# Side-chain replacements in a minibinder against a bacterial DUF1330 domain-containing protein

The target was a DUF1330 domain-containing protein from bacteria.

Target sequence: MTPAPSSTTPSPQPGSFPQGTTELATQALLAAASSIPAGIPIYMVNLLRYRYQADYGDSATAAPCSGREAYFQRYIPAFAKVTEGDGIKPFWVGRALAQLVAPPGEQWDDVAIVEYPSFAVFQRMIESPAYLAEAEPHRRAALADWRLIPTAKADMPG

Starting binder: MKKEQIEALEKAIEAVKKWGGSPEAEEILGALEAILELVEEYEDNENSSIAGWALVYLEMNYEIMKEDPNPDDDWKKEYKEALEKFLEKVKKR

The predicted pose of the binder on its target:
């Protein structure tokens, strides 16, 4: 009988919350692709926190807007266009009204759930040249923090 | 996408046109017109999700617009009415 190794997460520094995470790590994507069953629908849970002002860097000429405006006025139309025909559809979108249980400083603005026919469809979408050129810059400009959690819908008695 | 949903989207476009001029109005108008073009291109495609994305766009932009400090603008009333009709037609099923 051997106890599992434990890991100790360092405490956050006083008076701050760690910087948000908006990057999809290649290793996480590859691990998920190999462990998630093929051929099942995926309900992708998005937790979204927007930048106060969208950040396109110095090279962009887009008009200034909030992160939330960039997400829904620029990213969503681009996403809809580049994914049309792939069976990717919105499942649920809502405004996060409060964070009743969360670490200090953790805050989310919206929750979105997007249905993909399979994880492979999601992977092809996120890696496609059209997505990376036309949609992803808007998502990157809009979000200060992001969680992306693939789920399988549970079988519920009728 | 049902004809009634297209008509509601067109009414939302006309409402934003009355807003005019501001950078926010021009951005919203551009996005609505892009969505309308996609709806017209994919109208009879049974695999299309454009009606769902149009709903997301309309609802979330209405939520953004409600925070505008000039709540009495006529275009906001017309936009809200168009959104409510769109929601009605989507949710009748």
């Amino acid at each position: 009988m051997t106890p599992a190794p434990s890991s100790t997460t360092p405490s956050p520094q006083p008076g701050s919350f760690p910087q948000g995470t908006t990057e999809l790590a290649t290793q996480a994507l590859l691990a998920a692709a190999s462990s998630i069953p093929a051929g099942i629908p995926i309900y992708m849970v998005n937790l979204l926190r927007y930048r106060y002002q969208a950040d396109y860097g110095d090279s962009a000429t887009a008009a200034p807007c909030s992160g939330r405006e960039a997400y829904f006025q620029r990213y969503i139309p681009a996403f809809a266009k580049v994914t049309e025909g792939d069976g990717i559809k919105p499942f649920w979108v809502g405004r996060a009204l409060a964070q009743l249980v969360a670490p200090p400083g953790e805050q989310w603005d919206d929750v979105a759930i997007v249905e993909y026919p399979s994880f492979a469809v999601f992977q092809r979408m996120i890696e496609s040249p059209a997505y990376l050129a036309e949609a992803e810059p808007h998502r990157r400009a809009a979000l200060a923090d992001w969680r992306l959690i693939p789920t399988a819908k549970a079988d519920m008695p009728g | 996408m049902k004809k009634e949903q297209i008509e509601a989207l067109e009414k939302a476009i006309e409402a934003v046109k009355k807003w005019g001029g501001s950078p926010e109005a021009e951005e919203i108008l551009g996005a609505l017109e892009a969505i309308l073009e996609l709806v017209e291109e994919y109208e009879d495609n049974e695999n299309s999700s454009i009606a769902g994305w149009a709903l997301v766009y309309l609802e979330m932009n209405y939520e953004i617009m409600k925070e505008d400090p000039n709540p009495d603008d006529d275009w906001k009333k017309e936009y809200k009415e168009a959104l409510e009709k769109f929601l009605e037609k989507v949710k009748k099923r």

All structures were modeled, and the effects on binding are computed estimates that have not been tested experimentally.

## The binder's first three helices and the loop before helix 3

S48H and S49F replaced two binder serines at the entrance to helix 3. Both had hydrogen-bonded to target Glu84, and Ser49 also bonded to the backbone of target Ile88 and lay against Lys89. Predicted binding was weaker. No reliable pose emerged, perhaps because rings fitted poorly where small polar residues had sat.

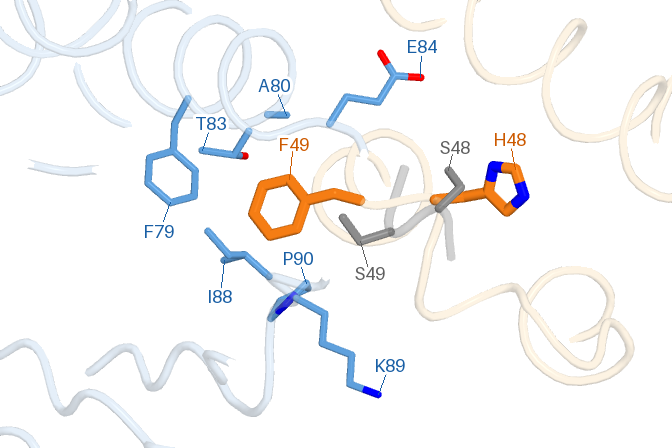
S48H and S49F near target Glu84, Ile88 and Lys89, with old side chains in gray, new ones in orange and target residues in blue. In every panel, a dashed line is a polar contact in that particular model; only those that persist from model to model count as bonds in the text.

Q5L changed a helix 1 glutamine that had no lasting target contact. Predicted affinity was much higher, and this variant became the current lead. Leu5 made no steady contact either, but binder Glu46 and Asn47 gained backbone hydrogen bonds to target Lys89 and Gly87, respectively, and Asn47 settled against Gly85. The effect was presumably indirect, as the contacts did not explain how a distant leucine produced it.

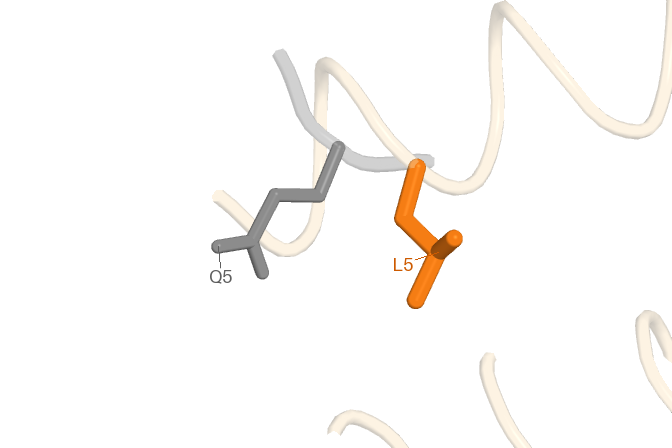
Q5L, with no target residue near enough to be drawn.

L38E and V56L altered a helix 2 leucine resting on target Lys81 and a helix 3 valine touching target Phe72, Pro90 and Val93. The variant was predicted to bind far more weakly. Glu38 only grazed Lys81, and Leu56 retained just Val93. The compact valine may have fitted that hydrophobic patch better, although either replacement could have been responsible.

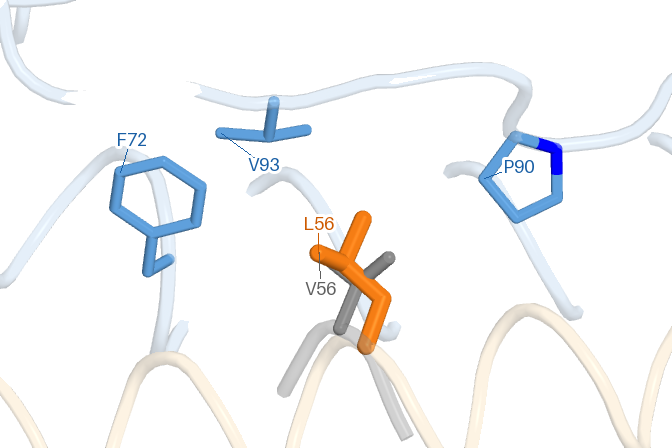
V56L beside target Phe72, Pro90 and Val93.

## Binder helices 3 and 4

W75F and A82N changed two helix 4 residues, neither in steady contact with the target. Predicted binding was much stronger, and both were carried forward. The pose shifted: Phe75 packed on target Glu69 and Gln73 and formed a backbone hydrogen bond with Gln73, while Asn82 bonded to the side chain and backbone of Gln73 and touched Pro77. Binder helix 2 gave up contacts with target Arg74, Pro77 and Lys81. Engaging helix 4 probably outweighed those losses, but the two contributions could not be separated.

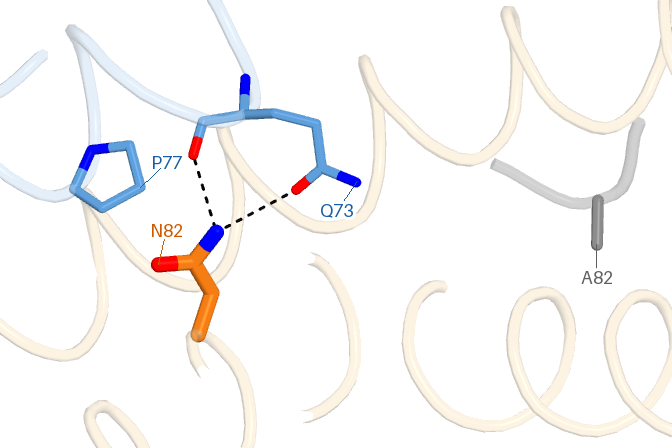
A82N near target Gln73 and Pro77, with the old binder superposed on the new pose.

I50V, Y79I and N82R were combined next. Binder Ile50 had brushed target Glu84, Tyr79 had rested on target Gln73, and Asn82 had bonded to Gln73 and touched Pro77. Predicted affinity was far lower. The model gave no dependable pose, leaving the cause uncertain, though disturbing two partners of Gln73 at once was a plausible one.

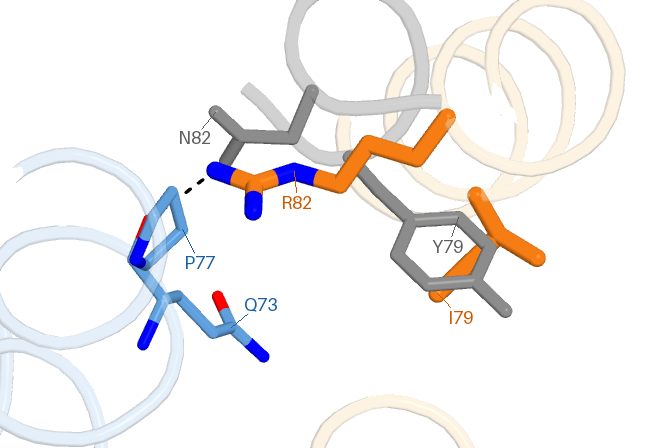
N82R and Y79I beside target Gln73 and Pro77.

E67Q removed the charge of a helix 3 glutamate that formed a salt bridge with target Arg95. Predicted binding was essentially unchanged, and the current lead was retained. Gln67 made no steady contact, suggesting that the bridge contributed little.

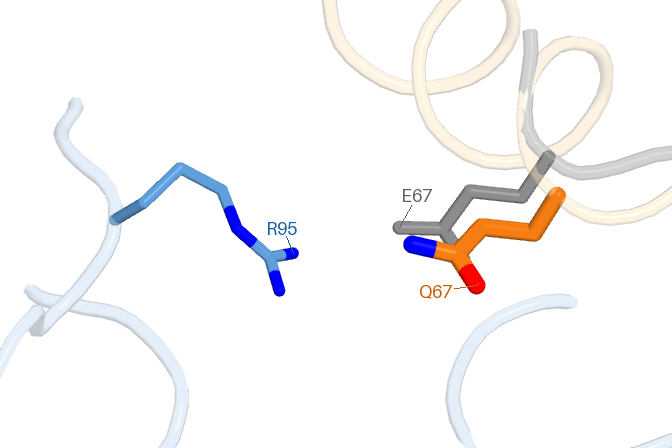
E67Q near target Arg95.

E67D shortened that same partner of target Arg95, while Y79F removed the hydroxyl from the binder ring on target Gln73. The predicted effect was negative. Asp67 lost the bridge, Phe79 scarcely met Gln73, and binder Val56 and Ile64 left target Phe72 and Arg68, respectively. Since the bridge had seemed dispensable, looser packing was the likelier cause.

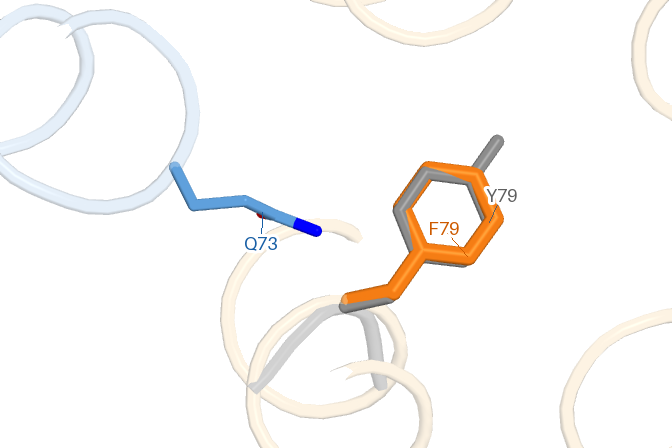
Y79F beside target Gln73.

## The interface along target Gln73 to Pro90

N47K and S49N changed binder residues that hydrogen-bonded to target Lys89 and Ile88, respectively. This variant was predicted to bind more weakly. Asn49 preserved the bond to the Ile88 backbone, but Lys47 made no lasting contact and binder Val56 left target Phe72. Loss of the loop's attachment may have mattered.

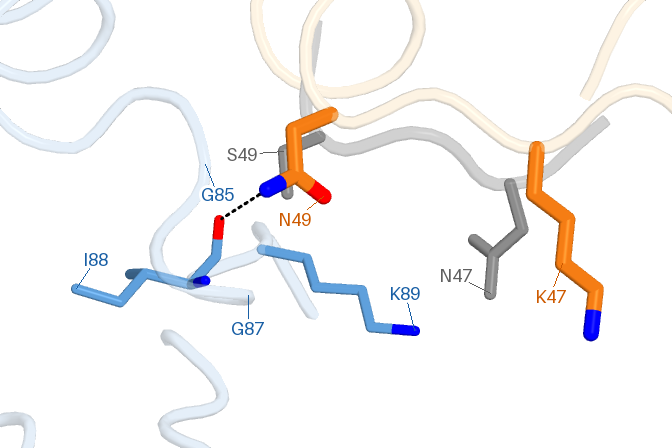
S49N and N47K near target Gly85, Gly87, Ile88 and Lys89.

W53F, N61Y and N82Q replaced three hydrogen-bonding binder residues. Trp53 had packed among target Ile76, Phe79, Ala80, Lys89, Pro90 and Val114 and bonded to the Ile88 backbone. Asn61 had bonded to the backbone of target Phe72, and Asn82 to Gln73. Predicted affinity was about the same, and none was kept. Phe53 held target Ile76, Phe79, Ala80 and Pro90, whereas Tyr61 and Gln82 lost steady contact. In a shifted pose, binder Glu27 gained a salt bridge with target Arg68 and a backbone bond to Gln73, possibly offsetting the losses.

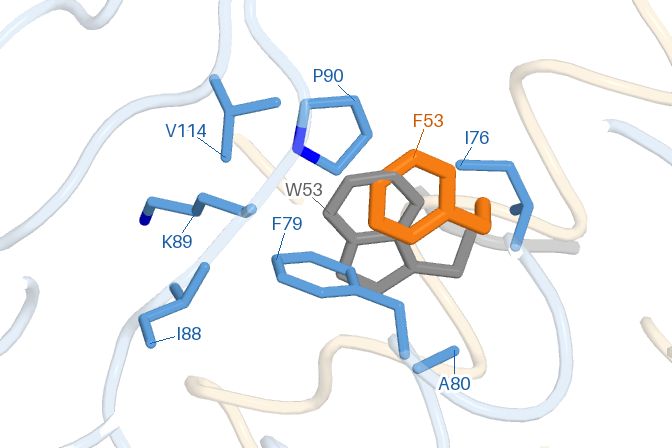
W53F among target Ile76, Phe79, Ala80, Ile88, Lys89, Pro90 and Val114.

E78H and Y79W changed helix 4 neighbors that both lay on target Gln73, with Glu78 also forming a salt bridge to target Arg74. Predicted binding was much weaker. Both new rings still touched Gln73, His78 packed on Arg74, and binder Asp74 took over the bridge. The contacts did not account for so large a drop, although adjacent bulky rings may have been awkward to accommodate.

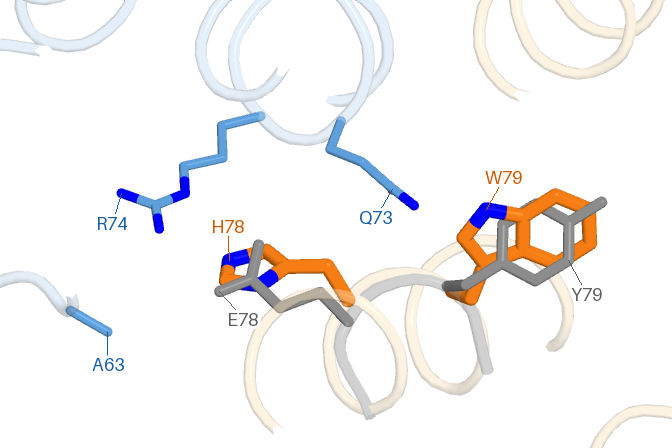
E78H and Y79W near target Ala63, Gln73 and Arg74.

G30E, N47S and N82A altered a helix 2 glycine without steady contact and the binder asparagines bonded to target Lys89 and Gln73. The predicted effect was strongly negative. Glu30 and Ser47 held no contact, and Ala82, which cannot form side-chain hydrogen bonds, only skimmed target Pro77. Binder Tyr57 and Tyr79 also lost interactions with Gln73, and Asn61 its bond to target Phe72, suggesting a broad loosening.

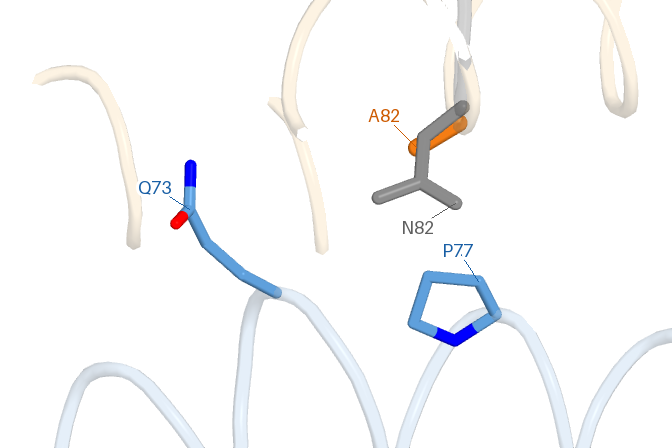
N82A beside target Gln73 and Pro77.

## Binder helices 3 and 4 around target Phe72 and Pro77

A54V, Y57F and K85Y were introduced together. Binder Ala54 and Lys85 had no steady contacts, while Tyr57 touched target Phe72, Gln73 and Pro77 and hydrogen-bonded to Gln73. The variant was predicted to bind more tightly and became the current lead. Val54 remained out of contact, Phe57 kept only its packing on Gln73 and Pro77, and Tyr85 reached target Lys81. A ring against the lysine's hydrocarbon stem could have helped, but that replacement was not isolated.

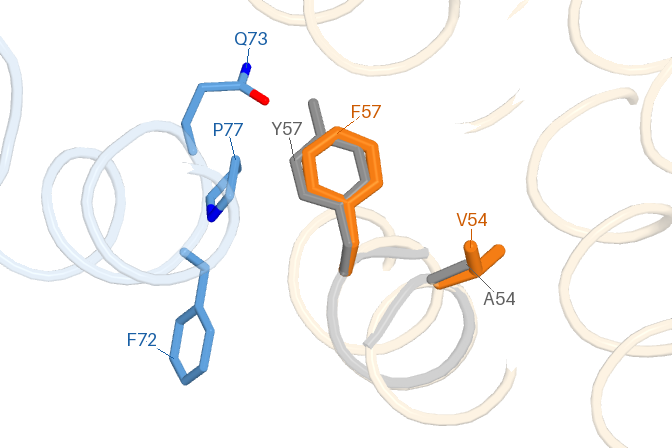
Y57F and A54V near target Phe72, Gln73 and Pro77.

E78L placed a hydrophobic residue where the binder glutamate had touched target Gln73 and paired with Arg74. The predicted effect was neutral, so Glu78 stayed. Leu78 packed on both target residues, and nonpolar contact apparently substituted for the salt bridge.

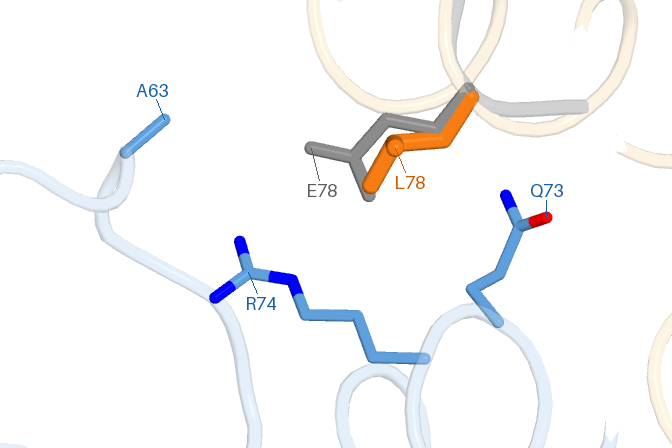
E78L near target Ala63, Gln73 and Arg74.

S49H and V56K replaced the binder serine bonded to target Ile88 and the valine on target Phe72, Pro90 and Val93. Predicted affinity was lower. His49 lost the hydrogen bond and hardly met Ile88, while Lys56 lost Phe72. Either a ring at the serine's site or a charge on the hydrophobic patch could have been unfavorable.

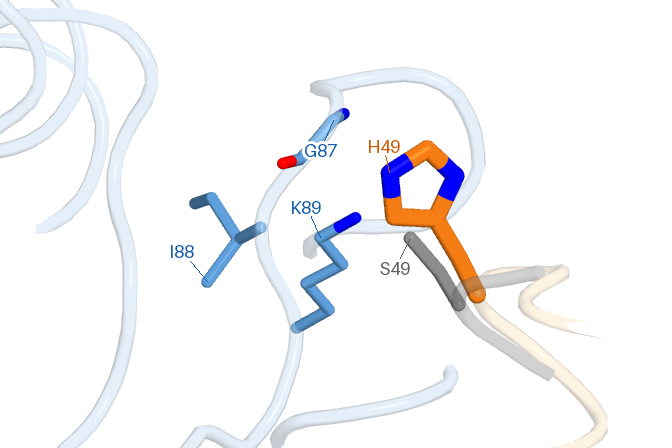
S49H beside target Gly87, Ile88 and Lys89.

L38V shortened a binder residue by then out of steady contact, and F57Y returned the hydroxyl to the ring on target Gln73 and Pro77. Predicted binding was comparable, and neither was adopted. Val38 stayed clear of the target, while Tyr57 regained target Phe72 and the bond to Gln73. This suggested that Y57F had not driven the earlier gain.

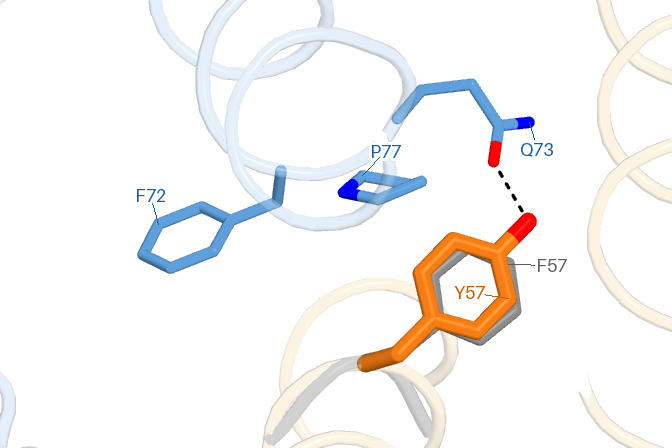
F57Y near target Phe72, Gln73 and Pro77.

Y79F, now on its own, again changed the binder tyrosine resting on target Gln73. Predicted affinity hardly moved, and the tyrosine was retained. Phe79 maintained the contact, so the hydroxyl appeared unnecessary in this background.

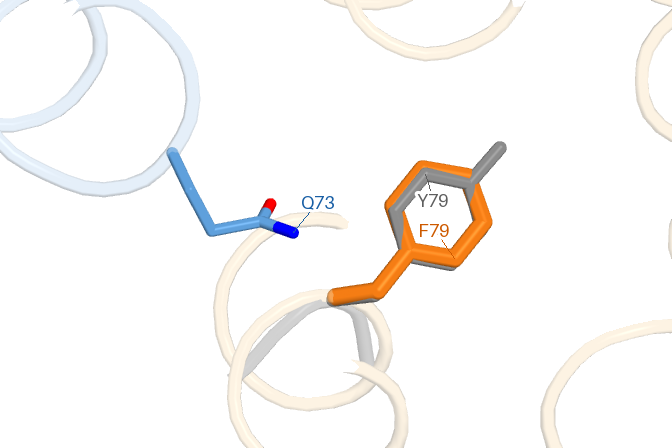
Y79F against target Gln73.

N61D and Y79L changed the binder asparagine bonded to the backbone of target Phe72 and the ring on target Gln73. The predicted effect was negative. Asp61 touched Gln73 but lost the bond, probably because aspartate lacks the amide's hydrogen donor. Leu79 made only marginal contact, and binder Ile64 and Phe75 left target Arg68 and Glu69, respectively.

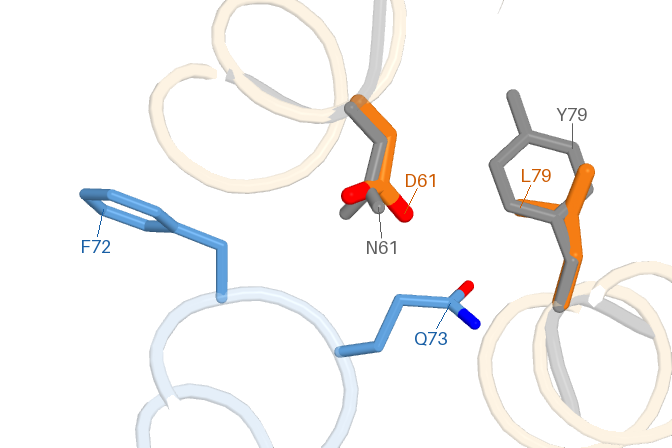
N61D and Y79L near target Phe72 and Gln73.

G52N, E78Q and N82D altered a binder glycine that grazed target Pro90, the glutamate paired with target Arg74, and the asparagine bonded to target Gln73. Predicted binding was weaker. Asn52 packed on Pro90 and Gln78 on Gln73 and Arg74, but Asp82 kept only target Pro77. Binder Phe57 and Tyr79 also left Gln73, and Val56 left target Phe72. As the salt bridge had been replaceable, losing the amide at 82 was a likelier contributor.

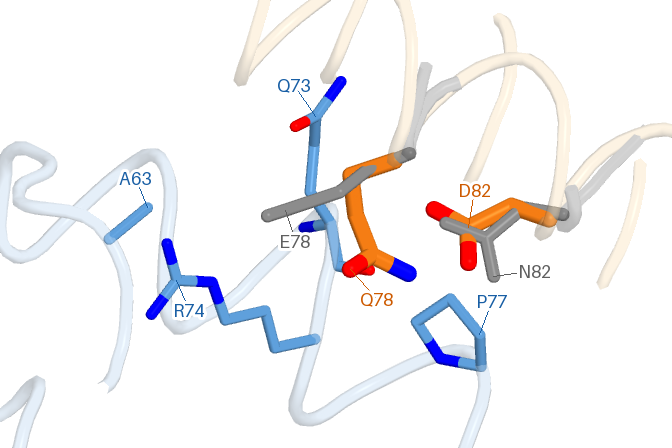
E78Q and N82D near target Ala63, Gln73, Arg74 and Pro77.

## The complete interface

The best design carried Q5L, A54V, Y57F, W75F, A82N and K85Y. It had a confidently modeled interface and far higher predicted affinity than the starting binder.

Final binder: MKKELIEALEKAIEAVKKWGGSPEAEEILGALEAILELVEEYEDNENSSIAGWVLVFLEMNYEIMKEDPNPDDDFKKEYKENLEYFLEKVKKR

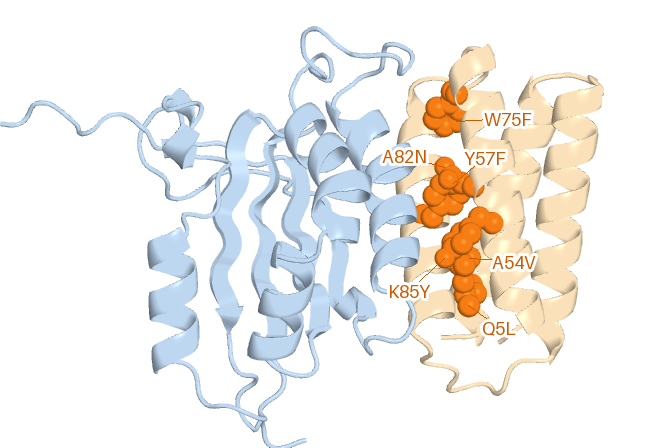
The final complex, with the target in pale blue, the binder in pale orange and side chains differing from the start as orange spheres.

The predictions favored a hydrophobic face on binder helix 3: an aromatic residue at 53 among target Ile76, Phe79, Ala80 and Pro90, Val56 and Met60 on target Phe72 and Val93, and phenylalanine or tyrosine at 57 over target Pro77. Target Gln73 was the polar hub, met by binder Asn82 and by phenylalanine or tyrosine at 79, with binder Phe75 and Tyr85 extending helix 4's contact to target Glu69 and Lys81. Small polar binder residues, Asn47, Ser49 and Asn61, supplied hydrogen bonds to target Lys89, Ile88 and Phe72, respectively. Leucine was favored at binder position 5 despite lying outside the interface, whereas the salt bridges from binder positions 67 and 78 were each dispensable.

The predictions disfavored variants with rings at binder position 49, leucine or lysine at 56, aspartate at 61, aliphatic residues or tryptophan at 79, and charged residues or alanine at 82. All of these came with other replacements, so their individual costs remained uncertain.